Q: The target is an IrrE N-terminal-like domain-containing protein: MYFWEKIKVWRKEVGDFMNLHDFVHGVDPTIKLVIEDEFPGTRCVGGKYVPSTHSIFLYEKDIKIQCRHLFGSNECLESYQWIILAHELGHALDEDLLSLSAKFDQTEDIGLLYQIECNAWEIGKKLIPFINSELFSSIKDQSLAHYHKEMEKIS

The starting nanobody, numbered sequentially along its chain, is: QVQLVESGGGLVQPGGSLRLSCAASGFTFSDYIMAWFRQAPGKEREGVSWLRVSSGTTTYVDSVKDRFTISRHNANNTVYLQMNMLKPEDTAIYYCAAIESHYISKRAEDYEYWGQGTQVTVSS

A model of the two together, with the target as the first chain:
């Protein structure tokens, strides 16, 4: 009950923002935003940052699936979409991304992937201060839970 | 339009060698991670080898280390898998796969593009 009330309030506050393309352009006009229907792989993927083209992909059907899975409805969809975009922008603006990725490629240390994701969430949080911080943190924590499981498996 | 086309599969005796090729088109080759996966009858698809085209960084599953070599020829947008000292357990359909990612993923479900596969059969 309390969780759903927080989401409803947060969604109301977010619904007055400009479109996603205008926001990305305002943050950094060199970033390309590409909105597609679904991720071509077999996993459900809401968003992806591609360093080589400096592009962010959002996958609308995948985002809807993730939102419904997490919240039981799509009432928070716009807010969830903003959070996914902010995360991918976090990757796009992370000056350490390429060096950490190269180090991971050489060592296979999953702690480096965890750090990359933490960096993206920290940068992304600063980009969308109008988003309810409890909602943002909840989604971040669920996203990072995968890495906690993987690091336990290795240790 | 992205395409990955494998070739070079066939029948070979134990201890023999094969070289698989994967011709890539429809994307900027240097931006991708190229991978080989394989699937034996009745088994799950498993990773074999991975290459980040830009850096040349390679990795292998332990069972093929020292026997298989992944390589690239950038002028032809082609990735190779040199397979030496082949064993009956290497019998599988071999798939080329590609992903644009900031890290080398070993999980098949992360790969965006796939070839149709080429059969490798190792039997006496």
């Amino acid at each position: 009950m309390y969780f759903w009330e927080k989401i409803k309030v947060w969604r109301k506050e977010v619904g007055d923002f400009m479109n996603l393309h205008d926001f990305v352009h305002g943050v950094d006009p060199t970033i390309k935003l590409v909105i597609e229907d679904e991720f071509p792989g077999t996993r459900c993927v809401g968003g992806k940052y591609v360093p080589s083209t400096h592009s962010i992909f959002l996958y609308e059907k995948d985002i809807k699936i993730q939102c419904r899975h997490l919240f039981g409805s799509n009432e928070c969809l716009e807010s969830y979409q903003w959070i996914i975009l902010a995360h991918e922008l976090g990757h796009a603006l992370d000056e350490d991304l390429l060096s950490l990725s190269a180090k991971f490629d050489q060592t296979e240390d999953i702690g480096l992937l965890y750090q990359i994701e933490c960096n993206a969430w920290e940068i992304g949080k600063k980009l969308i201060p109008f988003i309810n911080s409890e909602l943002f943190s909840s989604i971040k924590d669920q996203s990072l839970a995968h890495y906690h499981k993987e690091m336990e498996k290795i240790s | 339009q992205v395409q990955l086309v494998e070739s070079g599969g066939g029948l070979v005796q134990p201890g023999g060698s094969l070289r698989l090729s994967c011709a890539a088109s429809g994307f900027t080759f240097s931006d991708y991670i190229m991978a080989w996966f394989r699937q034996a009858p009745g088994k799950e698809r498993e990773g074999v080898s991975w290459l980040r085209v830009s850096s040349g960084t390679t990795t292998y599953v332990d069972s093929v280390k020292d026997r298989f070599t992944i390589s690239r020829h950038n002028a032809n947008n082609t990735v190779y898998l040199q397979m030496n000292m082949l064993k009956p357990e290497d019998t599988a359909i071999y798939y080329c796969a590609a992903i644009e990612s900031h890290y080398i993923s070993k999980r098949a479900e992360d790969y965006e593009y796939w070839g149709q596969g080429t059969q490798v059969t190792v039997s006496s």

A: Every structure and binding effect discussed here is predicted rather than measured.

Q: Binder E112, in CDR3, rests against target F39 and P40 and forms a salt bridge with K48. Is the E112M mutant likely to gain or lose affinity?

A: It is predicted to lose a great deal. No reliable bound structure emerges. Methionine cannot pair with lysine's charge, which may explain the loss.

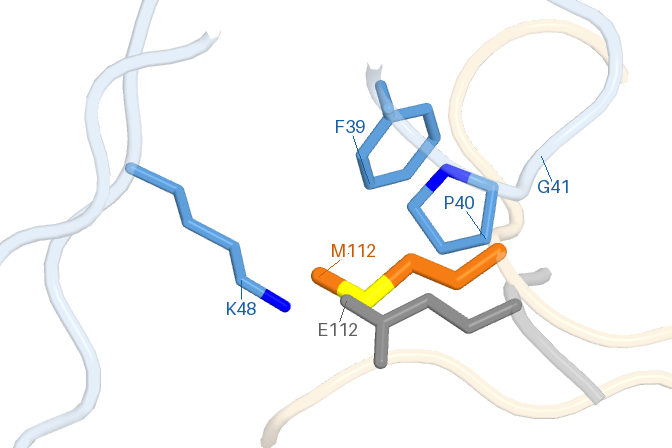
E112M beside target F39, P40 and K48, with the old side chain gray, the new one orange and target residues blue. Each close-up shows one of several predicted models, with close polar atoms joined by dashes; a bond that most other predictions lack is treated as absent in the text.

Q: Binder R107, in CDR3, sits near another positive charge, target R43. How is binding affected by R107T?

A: Very negatively, the prediction says. The mutant has no dependable placement, and the contacts don't explain why removing an apparent repulsion hurts.

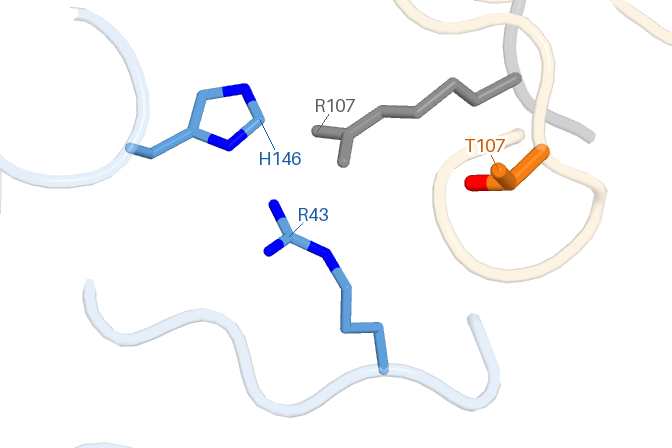
R107T with target R43 and H146.

Q: Binder Y111, in CDR3, just grazes target G41. Is Y111R predicted to bind more weakly than the running best, or more strongly?

A: Much more weakly, most likely, and its position is uncertain. So slight a contact hardly accounts for that; tyrosine may instead support the loop's shape.

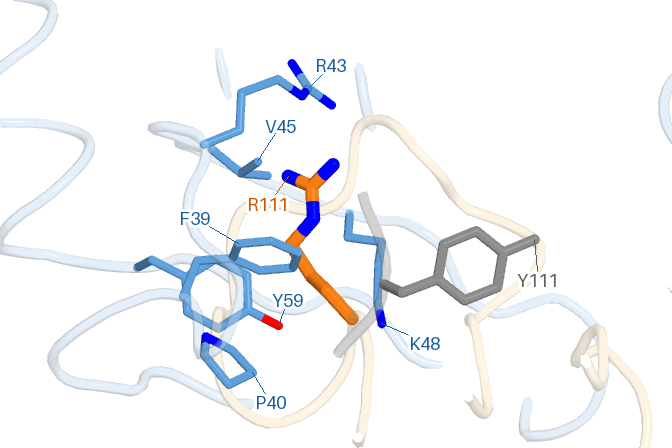
Y111R laid onto the earlier pose, near target F39, R43 and K48.

Q: Binder H102, in CDR3, lies against target P51 and L97, with a backbone hydrogen bond to S101. Would H102F tighten or loosen the grip?

A: It is predicted to tighten it, so H102F joins the running best. Phenylalanine keeps the contacts with target L97 and S101 and reaches H91 and I116, though binder E112 loses touch with target P40. A nonpolar ring probably suits this largely hydrophobic patch better.

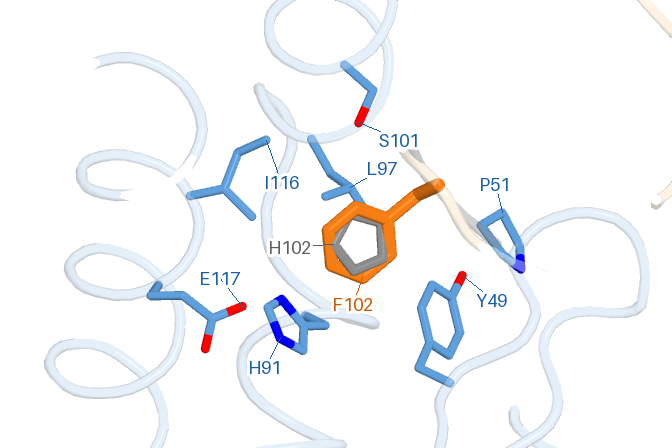
H102F among target P51, H91, L97, S101 and I116.

Q: Binder I104, in CDR3, touches target D105 and makes a backbone hydrogen bond to it. Should I104Q gain or lose affinity?

A: It is expected to lose heavily, with no convincing complex. Glutamine could make the same backbone bond, so isoleucine's shape or nonpolar character probably matters.

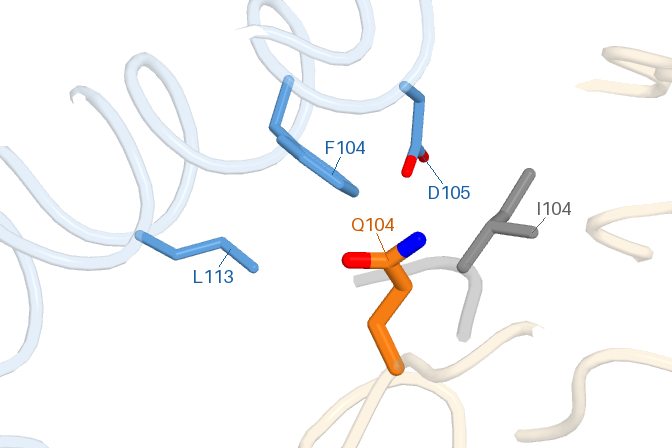
I104Q overlaid on the earlier pose, with target F104, D105 and L113.

Q: Binder R52, in CDR2, forms a salt bridge with target D105. What does R52Y do to binding?

A: Predicted binding falls sharply, and the new contacts are uncertain. Tyrosine can donate a hydrogen bond, but the aspartate seems to need a positive partner.

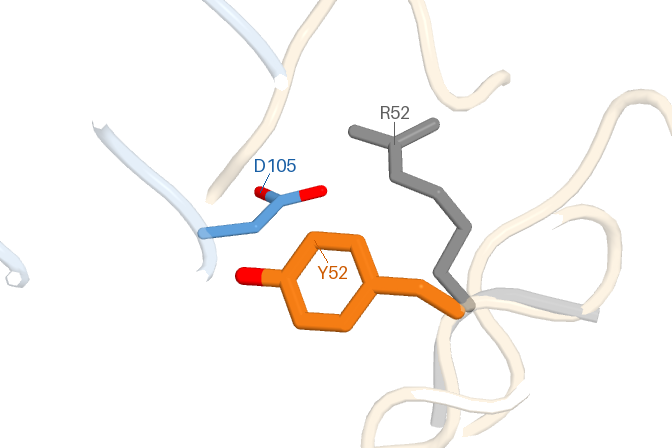
R52Y placed on the earlier pose, beside target D105.

Q: Is R52W, replacing that same bridging arginine, expected to bind more weakly or more strongly than the running best?

A: Far more weakly, in all likelihood, again without a trustworthy structure. Neither aromatic residue substitutes for arginine, which points to the missing charge.

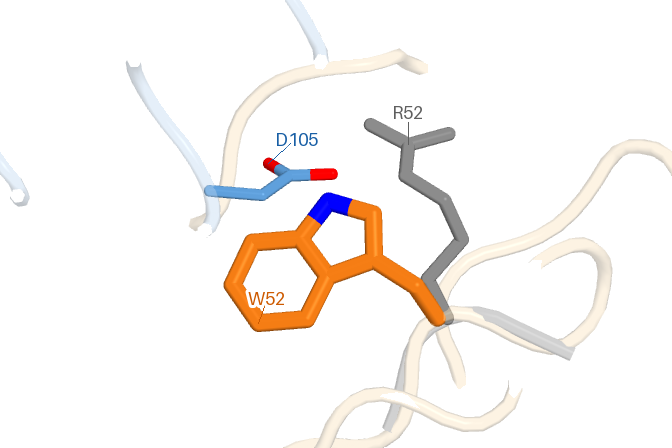
R52W superimposed on the earlier pose, beside target D105.

Q: Back at binder I104, which lies against target D105, would I104L tighten or loosen the hold?

A: Loosen it greatly, by prediction, leaving the binding mode unclear. Leucine is also nonpolar, so hydrophobicity alone seems insufficient. Both it and glutamine lack isoleucine's branch next to the backbone, which may brace the loop.

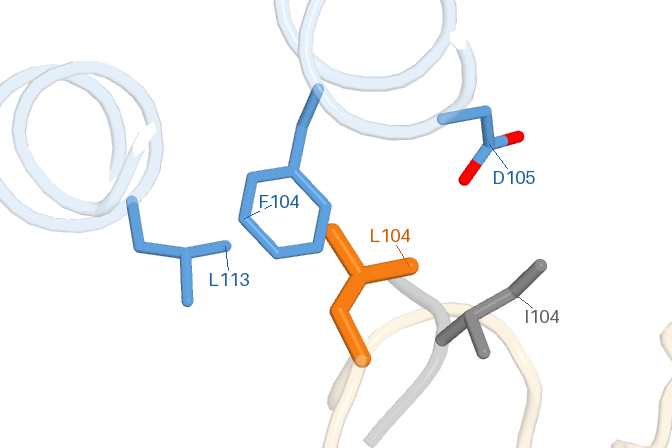
I104L with target F104, D105 and L113.

Q: Binder Y103, in CDR3, nestles against target F104 and L113. Is Y103N likely to gain or lose affinity?

A: It is expected to lose a lot. It cannot be placed reliably, and asparagine is probably too small and polar to cover those hydrophobic side chains.

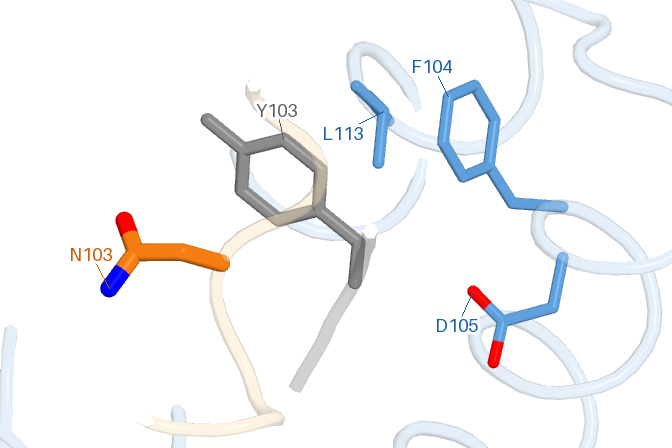
Y103N laid onto the earlier pose, near target F104 and L113.

Q: Binder E100, in CDR3, touches target V50. How is binding affected by E100Q?

A: Hardly at all, as modelled, so the mutation is not kept. Glutamine still touches target V50, suggesting that the charge contributes little here.

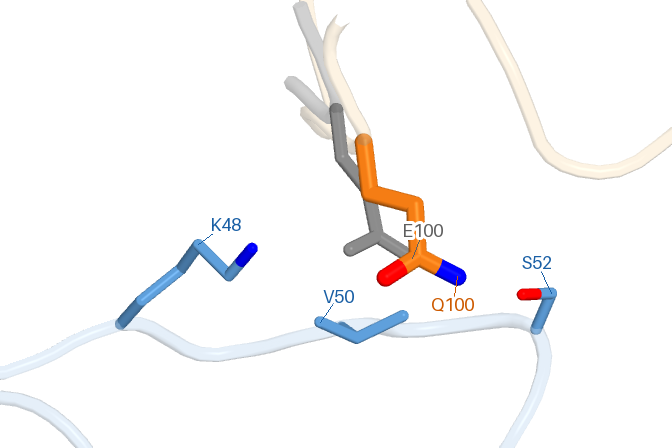
E100Q with target K48, V50 and S52.

Q: Is E100N, at that same contact with target V50, predicted to bind more weakly or more strongly?

A: Much more strongly, most likely, and it joins H102F in the running best. Asparagine keeps the contact with target V50, hydrogen-bonds to S52 and makes a backbone hydrogen bond to K48. Binder E109 gains a backbone-to-backbone bond with target T42, and binder E112 regains target P40, while binder D31 loses a hydrogen bond to target S52. Since glutamine changes little, the shorter side chain probably lets the loop settle better.

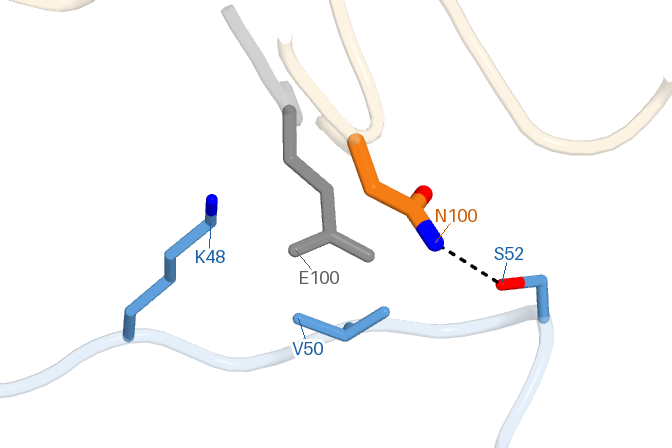
E100N with target K48, V50 and S52.

Q: Binder K106, in CDR3, has a salt bridge to target E108. Would K106H tighten or loosen the grip?

A: Neither, as modelled, and lysine stays. Histidine hydrogen-bonds to target E108, while binder T59 loses its own bond to that residue. A polar partner may be enough here.

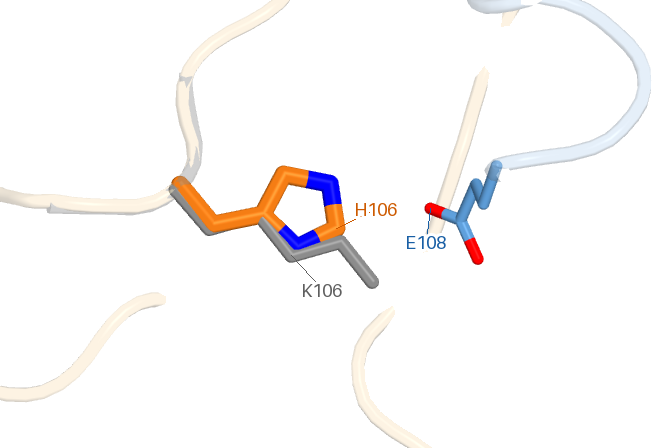
K106H beside target E108.

Q: Returning to binder Y103 and its contacts with target F104 and L113, should Y103D gain or lose affinity?

A: A large loss is predicted, with no credible bound arrangement. Like asparagine, aspartate removes the ring that seems to cover this patch, and its charge would be costly to bury.

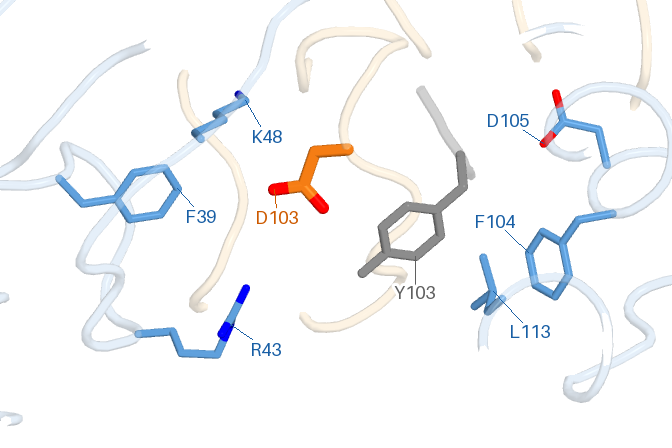
Y103D overlaid on the earlier pose, with target residues including F104, D105 and L113.

Q: Binder F102 now contacts target P51, H91, L97 and I116, with its backbone bond to S101. How does F102D affect binding?

A: Computed binding drops steeply, and the complex is poorly defined. A small, charged side chain presumably cannot replace the ring's nonpolar packing.

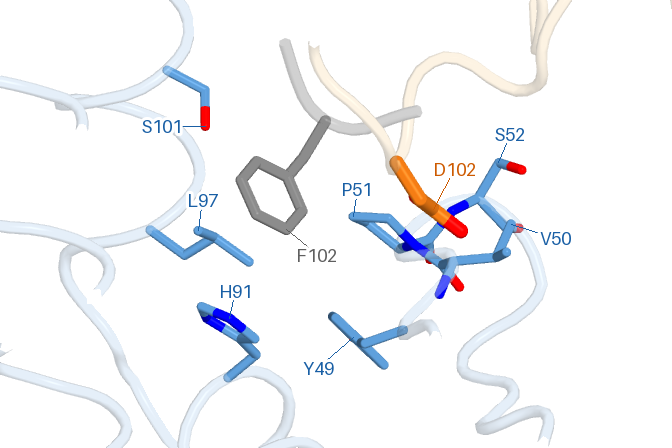
F102D placed on the earlier pose, near target P51, H91, L97 and S101.

Q: Is F102W, in that same patch, expected to bind more weakly or more strongly than the running best?

A: Probably neither; predicted binding is roughly equal, so phenylalanine remains. Tryptophan preserves those contacts and adds target L113. The site appears to accept a larger ring without rewarding it.

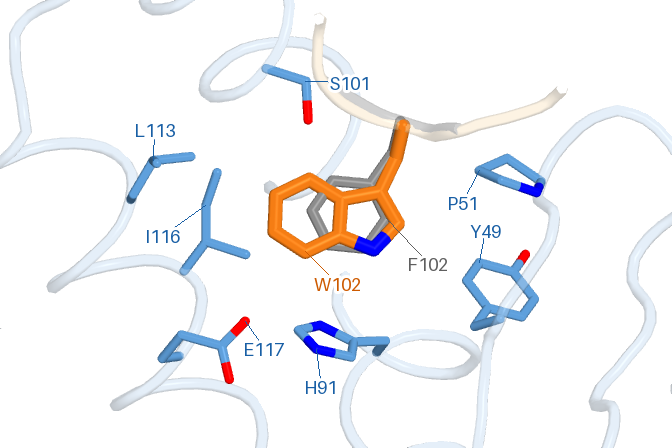
F102W among target P51, H91, L113 and I116.

Q: Binder Y111 only brushes target G41. Would Y111F tighten or loosen the hold?

A: It is expected to loosen it greatly, with no settled placement. The contacts don't explain this. Both phenylalanine and arginine lack tyrosine's hydroxyl, which might help organize the nanobody itself.

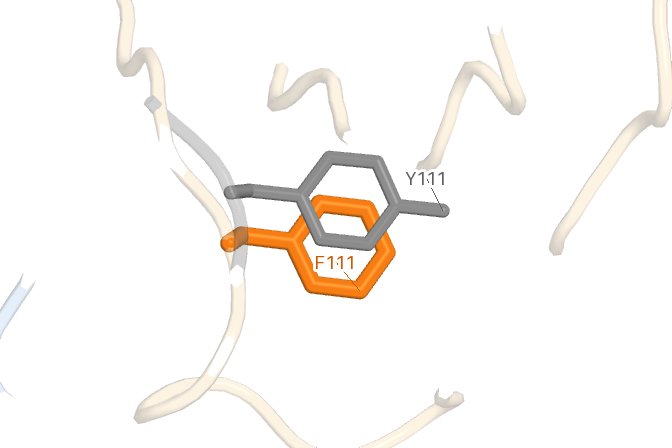
Y111F, with no target residue close enough to be drawn.

Q: Binder D31, in CDR1, rests on target S52. Is D31H likely to gain or lose affinity?

A: Likely neither; predicted affinity holds, and aspartate is retained. Histidine touches the same serine, so this contact seems undemanding.

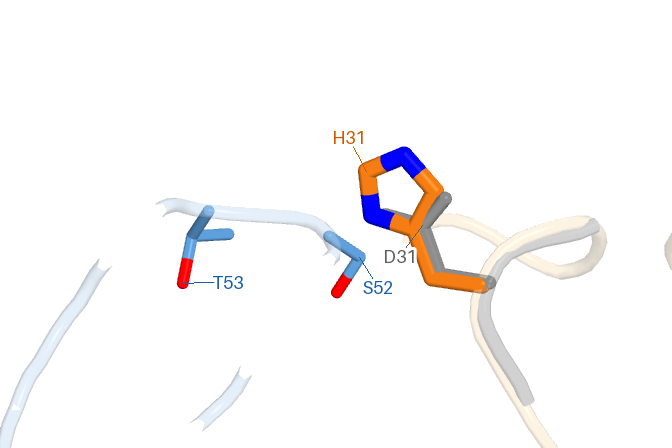
D31H beside target S52 and T53.

Q: Binder E109, in CDR3, makes backbone-to-backbone hydrogen bonds with target T42 and R43 and also leans on R43. How is binding affected by E109G?

A: Positively, according to the prediction, and E109G is carried forward. Glycine keeps the backbone bonds, while binder D110 now lies against target R43. Dropping the side chain may give the loop room or flexibility to fit there.

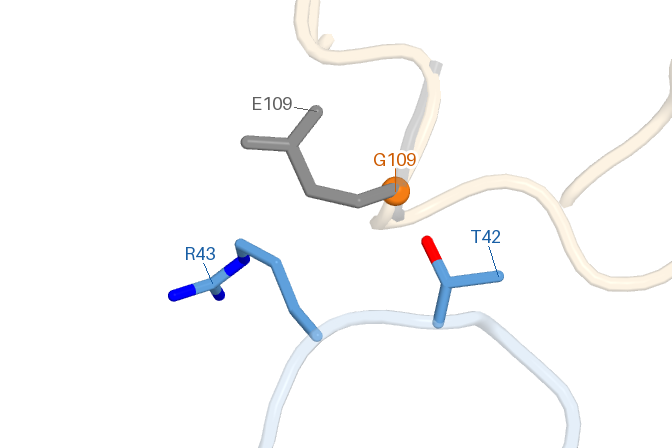
E109G with target T42 and R43.

Q: Which design is best overall?

A: The one combining E100N, H102F and E109G, all in CDR3. It is predicted to bind far better than the start, with a confidently modelled interface.

Its sequence is: QVQLVESGGGLVQPGGSLRLSCAASGFTFSDYIMAWFRQAPGKEREGVSWLRVSSGTTTYVDSVKDRFTISRHNANNTVYLQMNMLKPEDTAIYYCAAINSFYISKRAGDYEYWGQGTQVTVSS

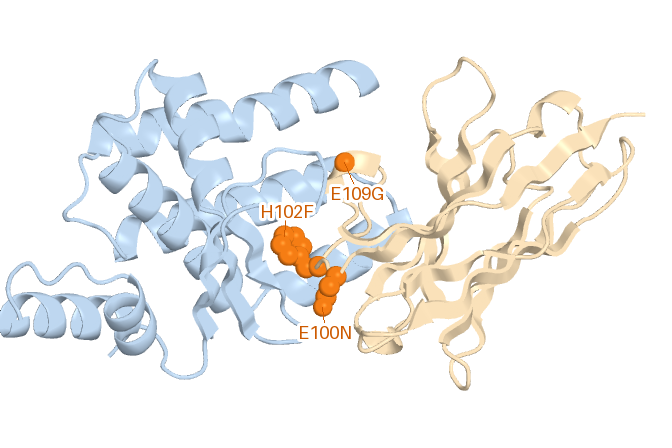
The whole final complex, with the target pale blue, the binder pale orange and the side chains changed by E100N, H102F and E109G as orange spheres.

Q: What does this target want from a binder?

A: The predictions favor an interface carried mostly by CDR3. Aromatic residues cover the target's hydrophobic surface: phenylalanine or tryptophan at binder position 102, against target L97 and I116, and binder Y103 against target F104 and L113.

They also favor complementary charges, pairing binder R52 with target D105 and binder E112 with target K48. Binder D110 bridges to target R43, though no mutant tests it. Small residues do well at two backbone contacts: binder N100 by target K48, and binder G109 by target T42 and R43. Binder positions 31 and 106 each tolerate histidine.

The predictions argue against small polar or acidic residues at binder positions 102 and 103, and against giving up the charges at 52 and 112. They also favor keeping binder I104, R107 and Y111, where even a conservative swap or the removal of an apparent repulsion can bring a large predicted loss.